Scientist: The target is a bacterial (2Fe-2S) ferredoxin domain-containing protein: MGLGQARRHVLLCTHGDCAPREDAEAAWKQLKRRLRELGLAESGGVLRTRVDCLRICREGPVMVVYPDGVWYRNASGDNLERIIQEHLIGGRAVDELRFAEHPLPPGDG

The starting binder is an antibody Fv: VH: EVQLQQSGAELVKPGASVKLSCTASGFTFTRYFMHWVKQRPEQGLEWIGRIYPRRGTTRYDPKFQGKATITADTSSNSAYLQVSSLTSEDTAVYYCARGHRSNNRLDYWGQGTSVTVSS VL: DIQMTQTTSSLSASLGDRVTISCRASQDVVDFLNWYQQKPDGTVKLLIYYAKRLASGVPSRFSGSGSGTDYSLTISNLEQEDVATYFCQQSLITPATFGGGTKLEIK

The two are predicted to dock like this:
Amino acid sequence: MGLGQARRHVLLCTHGDCAPREDAEAAWKQLKRRLRELGLAESGGVLRTRVDCLRICREGPVMVVYPDGVWYRNASGDNLERIIQEHLIGGRAVDELRFAEHPLPPGDG
Amino acid sequence: EVQLQQSGAELVKPGASVKLSCTASGFTFTRYFMHWVKQRPEQGLEWIGRIYPRRGTTRYDPKFQGKATITADTSSNSAYLQVSSLTSEDTAVYYCARGHRSNNRLDYWGQGTSVTVSS
Amino acid sequence: DIQMTQTTSSLSASLGDRVTISCRASQDVVDFLNWYQQKPDGTVKLLIYYAKRLASGVPSRFSGSGSGTDYSLTISNLEQEDVATYFCQQSLITPATFGGGTKLEIK
Repeated sequence: MGLGQARRHVLLCTHGDCAPREDAEAAWKQLKRRLRELGLAESGGVLRTRVDCLRICREGPVMVVYPDGVWYRNASGDNLERIIQEHLIGGRAVDELRFAEHPLPPGDG
Repeated sequence: EVQLQQSGAELVKPGASVKLSCTASGFTFTRYFMHWVKQRPEQGLEWIGRIYPRRGTTRYDPKFQGKATITADTSSNSAYLQVSSLTSEDTAVYYCARGHRSNNRLDYWGQGTSVTVSS
Repeated sequence: DIQMTQTTSSLSASLGDRVTISCRASQDVVDFLNWYQQKPDGTVKLLIYYAKRLASGVPSRFSGSGSGTDYSLTISNLEQEDVATYFCQQSLITPATFGGGTKLEIK
């Protein structure tokens, strides 16, 4: 996927302090597989990045979606699937899982 | 030591409701999901739903939507399952189980509560 | 919903045997596959999670394998205490469905 086609960037924390590393790795595998299966990883405009730490190490795995700036807790399994379907596809944050929101300014220029 | 202590066996009439309890100890109740699972005689396990006690949010199998209601009381470290409009199909053992907040694996189970629906 | 199938409903084996119990998912569960043991008295415990990781306190003679839609539980060196019904479960999405179970007996 070319960078000029990216519409969202998801960052998933895989550091052991946010969640057991095995849970974060499973969530990462899930994210990779599901984005590819749903056509989001290429022409669908979703970049994914695994990060070592996002400095918010509670109720992990922690995931943030930019440019929306929505921070999610418990981003694995059913919760992660909801984030993919409702937010990444549907454009609506999953309020149940959101614990913070710091959007980037609109980038029209 | 993680323990999930479930309420005692119930004999109930068709059309009534029953409310089952599951009291947790040995862990921080508000940090885990609490699940309910149904097992009819000589049958497999059916996942009913779960609750996140910290936030009071629930998820249900659509088959149990409207039939089952899951609640929690953080002051007593207890989860509850109410099953309404009872029929013979509701005769079962009902388990509560603790799930990690990351997914739906059930790492500790209660002893089960037998519910018998008879006229 | 994801359907979980255990085609073998019962299994008979001898002490010391190696047995394998199969589980198939109706769609890819991305290794979100767990195995549970239910003893005859109704007691249930987690054996395997994420397809192949041993739960705390579970003997190493239990192992999990598989990926995608096809998963297996293997019990090596079968012991009398292993008499139980074994259930697979997908935990990827709700409803977190179970397989029908495989009852293991010692002959």

Where do they meet?

Colleague: On a charged patch of helices and loops, including acidic Glu22, Asp23, Glu59 and Asp78 and basic Lys29 and Arg33. Target residues have no prefix, while H: and L: mark the binder's heavy and light chains, each numbered sequentially. Every structure and outcome here is computed, not measured.

Scientist: What does H:Arg59Tyr do to binding strength?

Colleague: Predicted strength falls sharply. The arginine forms a salt bridge with Asp78, despite lying near Arg82, and the tyrosine variant has no reliable pose. The charge pair probably outweighs the nearby repulsion.

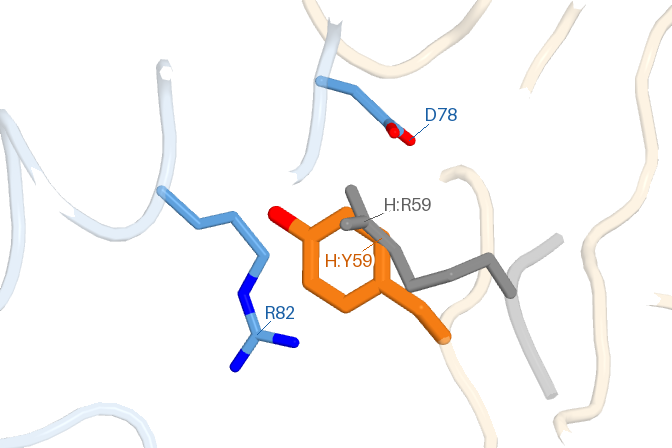
H:Arg59Tyr beside Asp78 and Arg82, with the old side chain gray, the new one orange and target residues blue. Only one of the repeated predictions is pictured each time, with dashes for its possible hydrogen bonds; some don't hold up in repeat predictions, and the text doesn't count them.

Scientist: Does H:Arg54Lys/L:Ala96Ser favour binding or disfavour it?

Colleague: It is predicted to favour it, and becomes the running best. The lysine keeps the salt bridge to Glu59 and adds packing against it. Neither residue at L:96 makes steady contact, and L:Thr94 loses a backbone hydrogen bond to Asp78. The added packing may help, but the two mutations aren't separated.

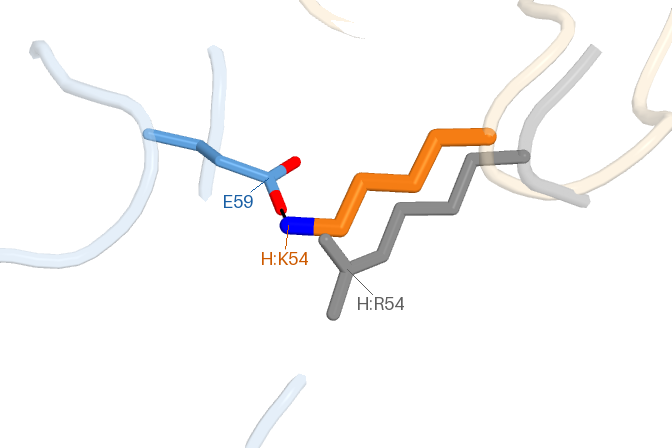
H:Arg54Lys beside Glu59.

Scientist: Is the effect of H:Ser102Thr/L:Phe32Tyr/L:Tyr50Glu/L:Thr94Arg on affinity positive, negative or null?

Colleague: Strongly negative in the prediction, with no dependable pose. Beforehand, H:Ser102 contacts Asp23, Ser76 and Gly77, L:Phe32 rests against Ala26, Gln30 and Gly77, and L:Thr94 hydrogen-bonds to Asp78. L:Tyr50 lies against Glu22 and Asp23, which might repel a glutamate, though any of the four mutations could contribute.

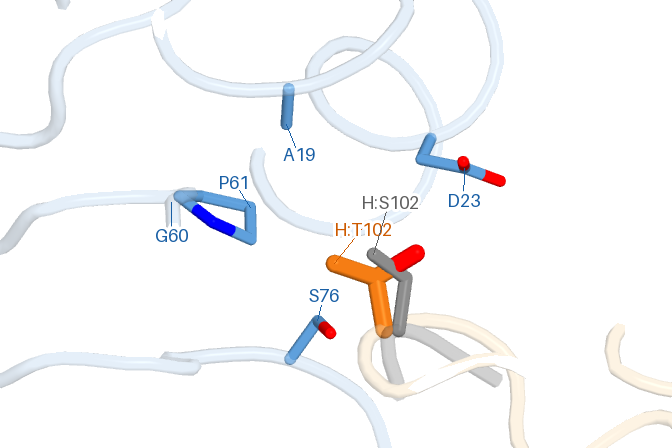
H:Ser102Thr, overlaid on the earlier pose, near Asp23 and Ser76.

Scientist: Is H:Arg55Tyr/H:Arg101Lys likely to gain or lose affinity?

Colleague: It is expected to lose a great deal. In the running best, both arginines form salt bridges with Glu59, and both bridges disappear. The tyrosine still leans on Arg73, while the lysine makes a backbone hydrogen bond to Asn74. Hydrogen bonds to Ser76 and Asp78 are lost elsewhere, so poorer pairing with Glu59 may be only part of the cause.

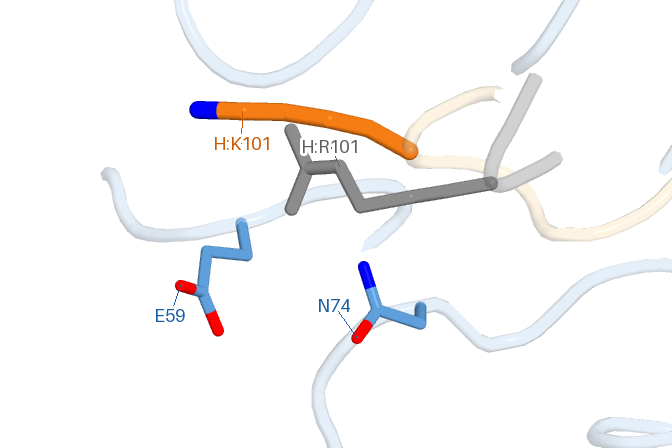
H:Arg101Lys with Glu59 and Asn74.

Scientist: How does L:Val30Leu/L:Asp31Asn/L:Tyr49Leu/L:Arg53Ser affect binding strength?

Colleague: Computed strength drops steeply, and the binder's placement becomes uncertain. Originally L:Val30 sits against Lys29 and Arg33, L:Asp31 pairs with Lys29, and Glu22 takes a hydrogen bond from framework residue L:Tyr49 and a salt bridge from L:Arg53. Removing complementary charges at both places plausibly hurts.

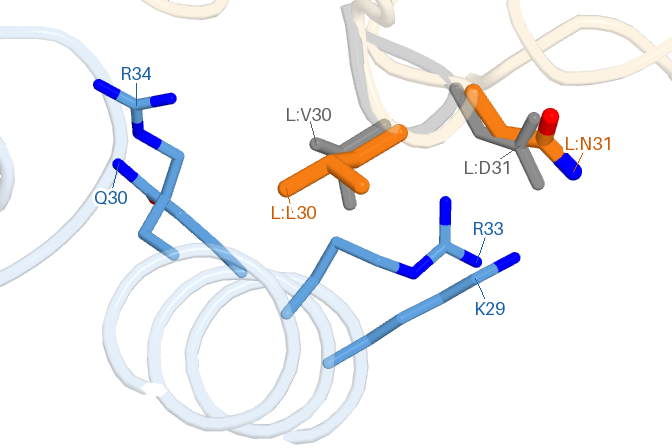
L:Val30Leu/L:Asp31Asn, overlaid on the earlier pose, near Lys29, Gln30 and Arg33.

Scientist: Does H:Tyr52Phe/L:Asp28Asn help binding or hinder it?

Colleague: It hinders predicted binding badly, and the pose shifts. Phenylalanine lacks the hydroxyl that bonds to Glu59 and loses steady contact. Asparagine gives up the salt bridge to Arg33, only grazing it and Glu37. Either loss could matter.

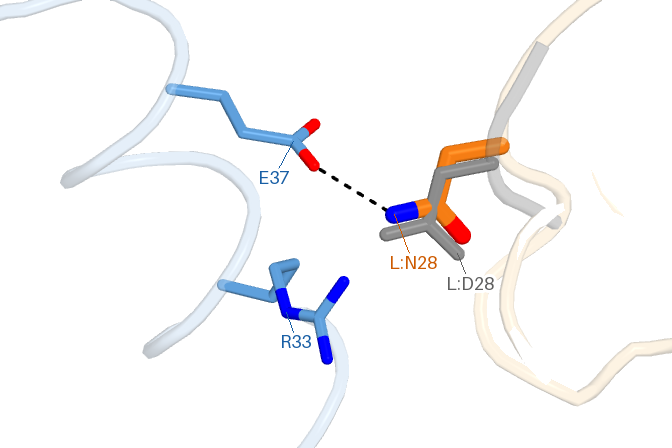
L:Asp28Asn with Arg33 and Glu37.

Scientist: Is H:Phe33Tyr positive, negative or null for affinity?

Colleague: Positive, as modelled, and it joins the running best. This CDR-H1 phenylalanine only brushes Asn74 and Asn79, whereas tyrosine hydrogen-bonds to Asn79. H:Arg101 also gains a hydrogen bond to Asn74. A polar group seems to suit these amide neighbours.

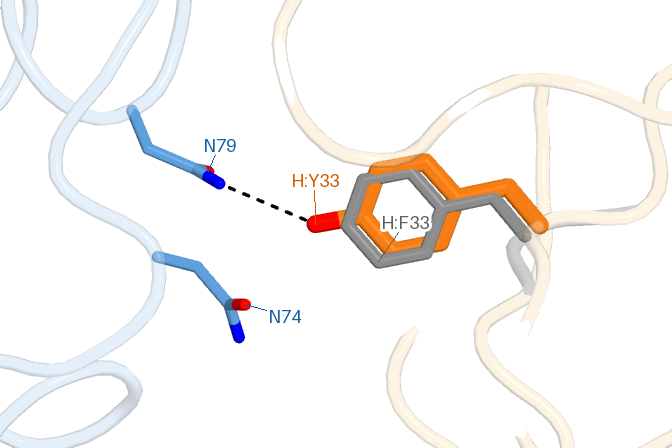
H:Phe33Tyr beside Asn74 and Asn79.

Scientist: Should H:Arg55Tyr/H:Arg101Lys/L:Phe32Tyr/L:Ile93Leu gain or lose affinity?

Colleague: A large loss is predicted, with no convincing pose. The original residues contact Glu59, Arg73 and Asn74 from the heavy chain, and Ala26, Gln30, Gly77 and Glu81 from the light. The heavy pair already fares badly alone, so this says little about the light-chain mutations.

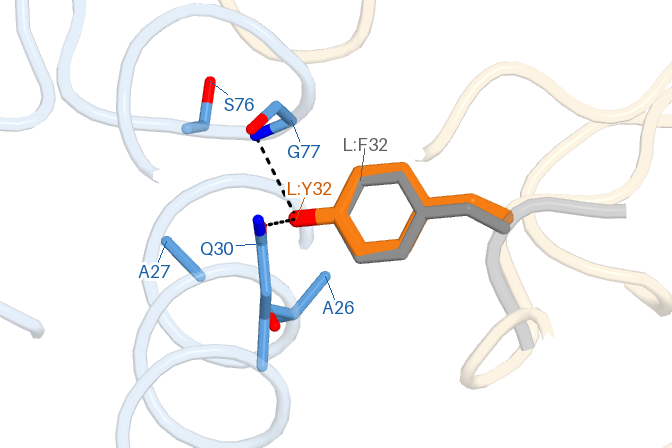
L:Phe32Tyr near Ala26, Gln30 and Gly77.

Scientist: What is the impact of L:Phe32Lys alone?

Colleague: Predicted binding strength decreases greatly, and no clear pose emerges. The ring normally nestles against Ala26, Gln30 and Gly77, none of which offers a countercharge, so burying a lysine there is probably costly.

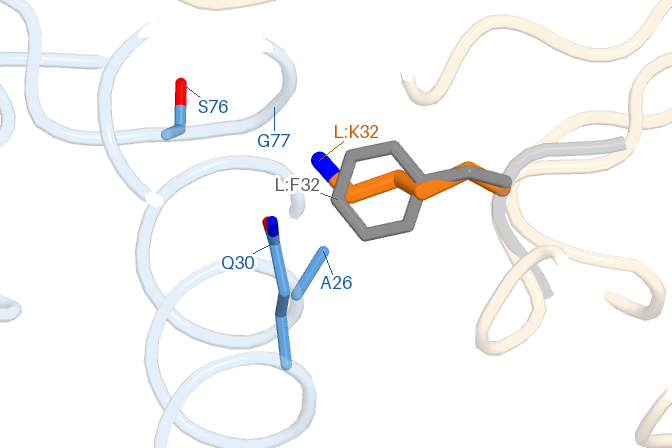
L:Phe32Lys with Ala26, Gln30, Ser76 and Gly77.

Scientist: Does L:Tyr50Phe/L:Leu92Asp favour binding or disfavour it?

Colleague: It strongly disfavours computed binding, leaving the pose unresolved. Phenylalanine cannot reproduce the tyrosine's hydrogen bond to Asp23. L:Leu92 touches Gln30 and bonds backbone to backbone with Asp78, so aspartate there may bring like charges together. Their separate costs are unknown.

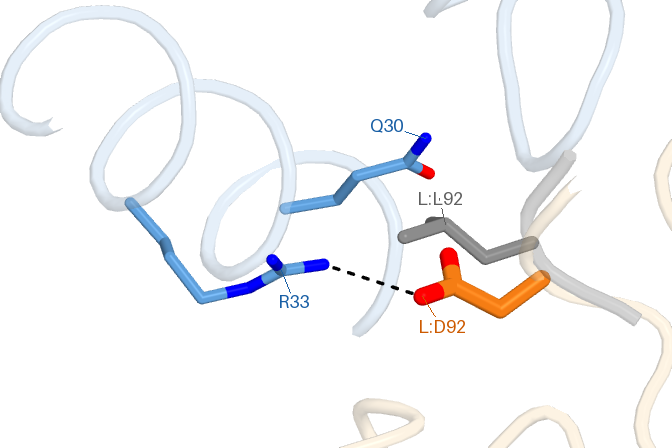
L:Leu92Asp near Gln30 and Arg33.

Scientist: Is the effect of L:Phe32Gln positive, negative or null?

Colleague: Roughly null in the prediction, so the running best keeps phenylalanine. Glutamine only skims Ala26, Gln30 and Gly77, while H:Ser102 gains a hydrogen bond to Asp23. The ring appears replaceable, which suggests that lysine's problem is its charge.

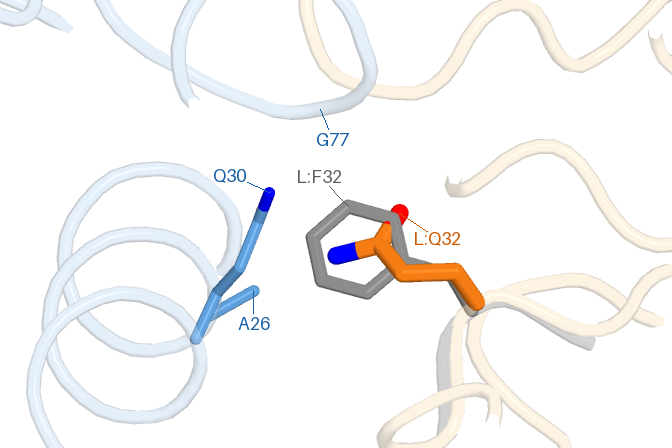
L:Phe32Gln beside Ala26, Gln30 and Gly77.

Scientist: Is L:Asp31Gln likely to gain or lose affinity?

Colleague: It is predicted to lose affinity. The aspartate's salt bridge with Lys29 disappears, and neutral glutamine finds no lasting contact. Here, polarity apparently cannot substitute for charge.

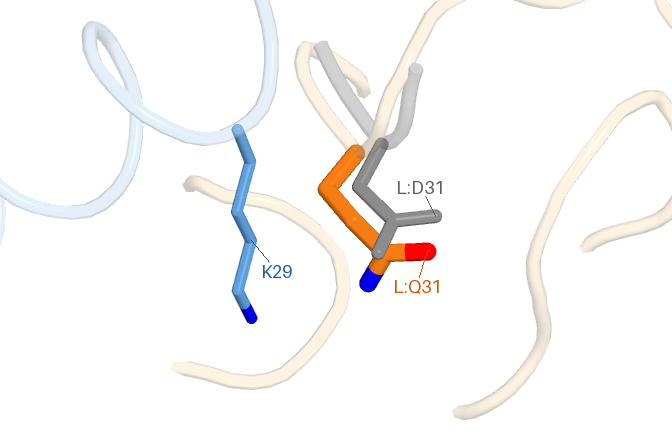
L:Asp31Gln beside Lys29.

Scientist: How does H:Thr57Arg change binding strength?

Colleague: Modelled strength decreases. Threonine both touches and hydrogen-bonds to Glu96. Arginine keeps the packing but forms no salt bridge there, despite its opposite charge. The short hydroxyl side chain probably fits better, and new H:Arg101 contacts with Glu59 and Asn74 don't compensate.

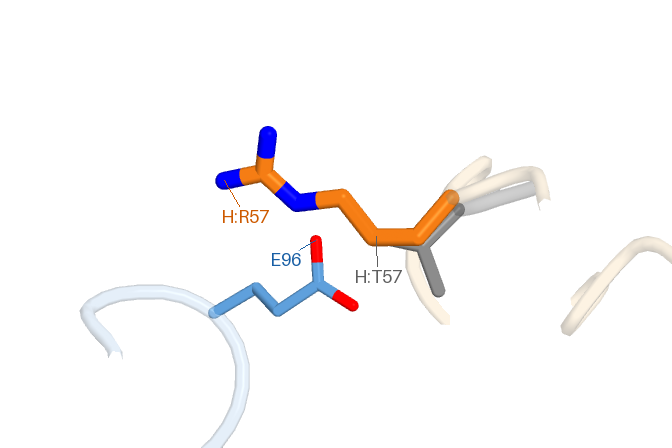
H:Thr57Arg beside Glu96.

Scientist: Does H:Lys54Gly/L:Asp31Phe help or hinder binding?

Colleague: It is predicted to hinder it severely. Glycine abandons the salt bridge to Glu59, and phenylalanine trades the one to Lys29 for a glancing touch on Arg33. H:Arg55 also loses its bridge to Glu59. Lost charge pairing on both chains is a plausible cause.

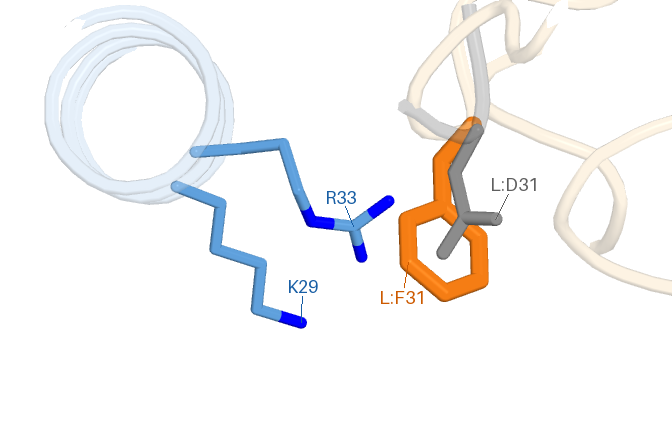
L:Asp31Phe with Lys29 and Arg33.

Scientist: Is H:Tyr33Asn positive, negative or null?

Colleague: About null for computed affinity, so tyrosine stays. Asparagine loses the Asn79 hydrogen bond and makes no steady contact, and H:Lys54 loses its packing against Glu59. The contacts don't explain this tolerance, which casts doubt on that hydrogen bond as the source of tyrosine's earlier gain.

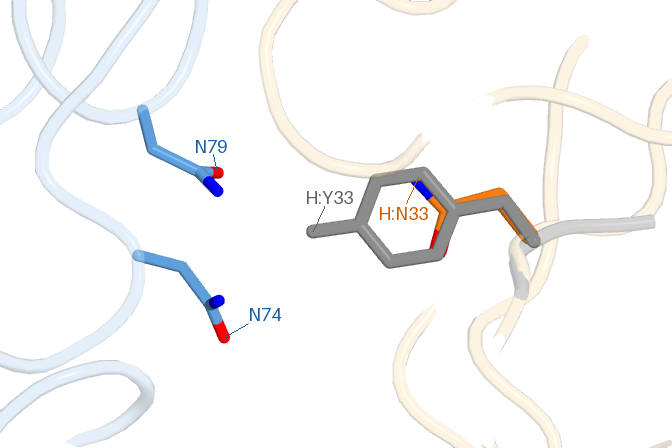
H:Tyr33Asn near Asn74 and Asn79.

Scientist: Would H:Tyr52Asp/H:Arg101Lys/L:Ala55His/L:Ile93Leu gain or lose affinity?

Colleague: It is expected to gain, and becomes the running best. H:52 loses its hydrogen bond to Glu59. H:101 exchanges Glu59 packing and an Asn74 hydrogen bond for Asn74 packing and a backbone hydrogen bond to Asn79. L:55 has no steady contact either way, and L:93 still rests on Glu81. These contacts don't clearly explain the gain, and no single mutation can take credit.

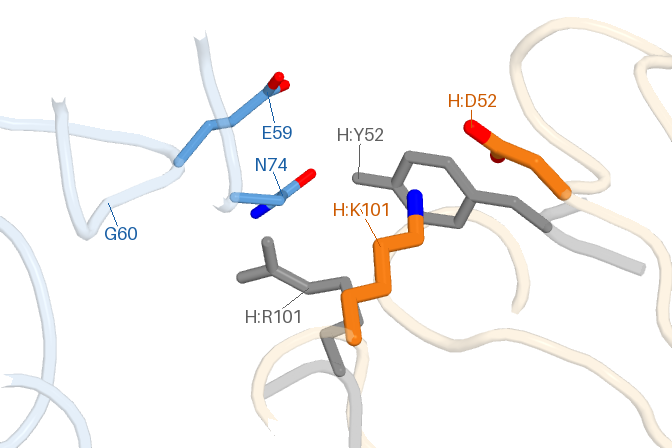
H:Tyr52Asp/H:Arg101Lys with Glu59, Gly60 and Asn74.

Scientist: Which design is best overall?

Colleague: That one, predicted to be far better than the start, with a confidently modelled interface. It carries H:Phe33Tyr/H:Tyr52Asp/H:Arg54Lys/H:Arg101Lys/L:Ala55His/L:Ile93Leu/L:Ala96Ser: VH: EVQLQQSGAELVKPGASVKLSCTASGFTFTRYYMHWVKQRPEQGLEWIGRIDPKRGTTRYDPKFQGKATITADTSSNSAYLQVSSLTSEDTAVYYCARGHKSNNRLDYWGQGTSVTVSS VL: DIQMTQTTSSLSASLGDRVTISCRASQDVVDFLNWYQQKPDGTVKLLIYYAKRLHSGVPSRFSGSGSGTDYSLTISNLEQEDVATYFCQQSLLTPSTFGGGTKLEIK

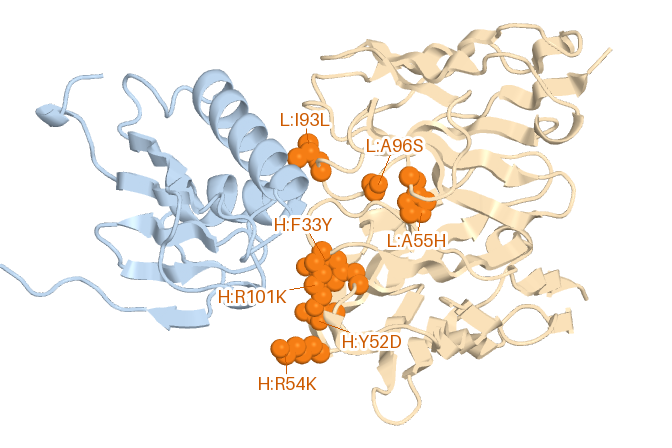
The final complex, with the target pale blue, the binder pale orange and side chains that differ from the start as orange spheres.

Scientist: What does this target want from a binder?

Colleague: The predictions favour well-placed opposite charges and hydrogen bonds. Single mutations support arginine at H:59 for Asp78, aspartate at L:31 for Lys29, and threonine at H:57 for Glu96. They also favour a polar residue at H:33 and an uncharged one, phenylalanine or glutamine, at L:32.

Combined mutations suggest, less firmly, keeping basic residues at H:54 and H:55 for Glu59 and at L:53 for Glu22, aspartate at L:28 for Arg33, and tyrosine at L:50 for Asp23. H:Tyr52 and H:Arg101 are replaceable in at least one combination. The predictions argue against removing the salt bridges to Asp78 and Lys29, putting lysine against Ala26 and Gly77, or assuming that an arginine will pair with any nearby acid.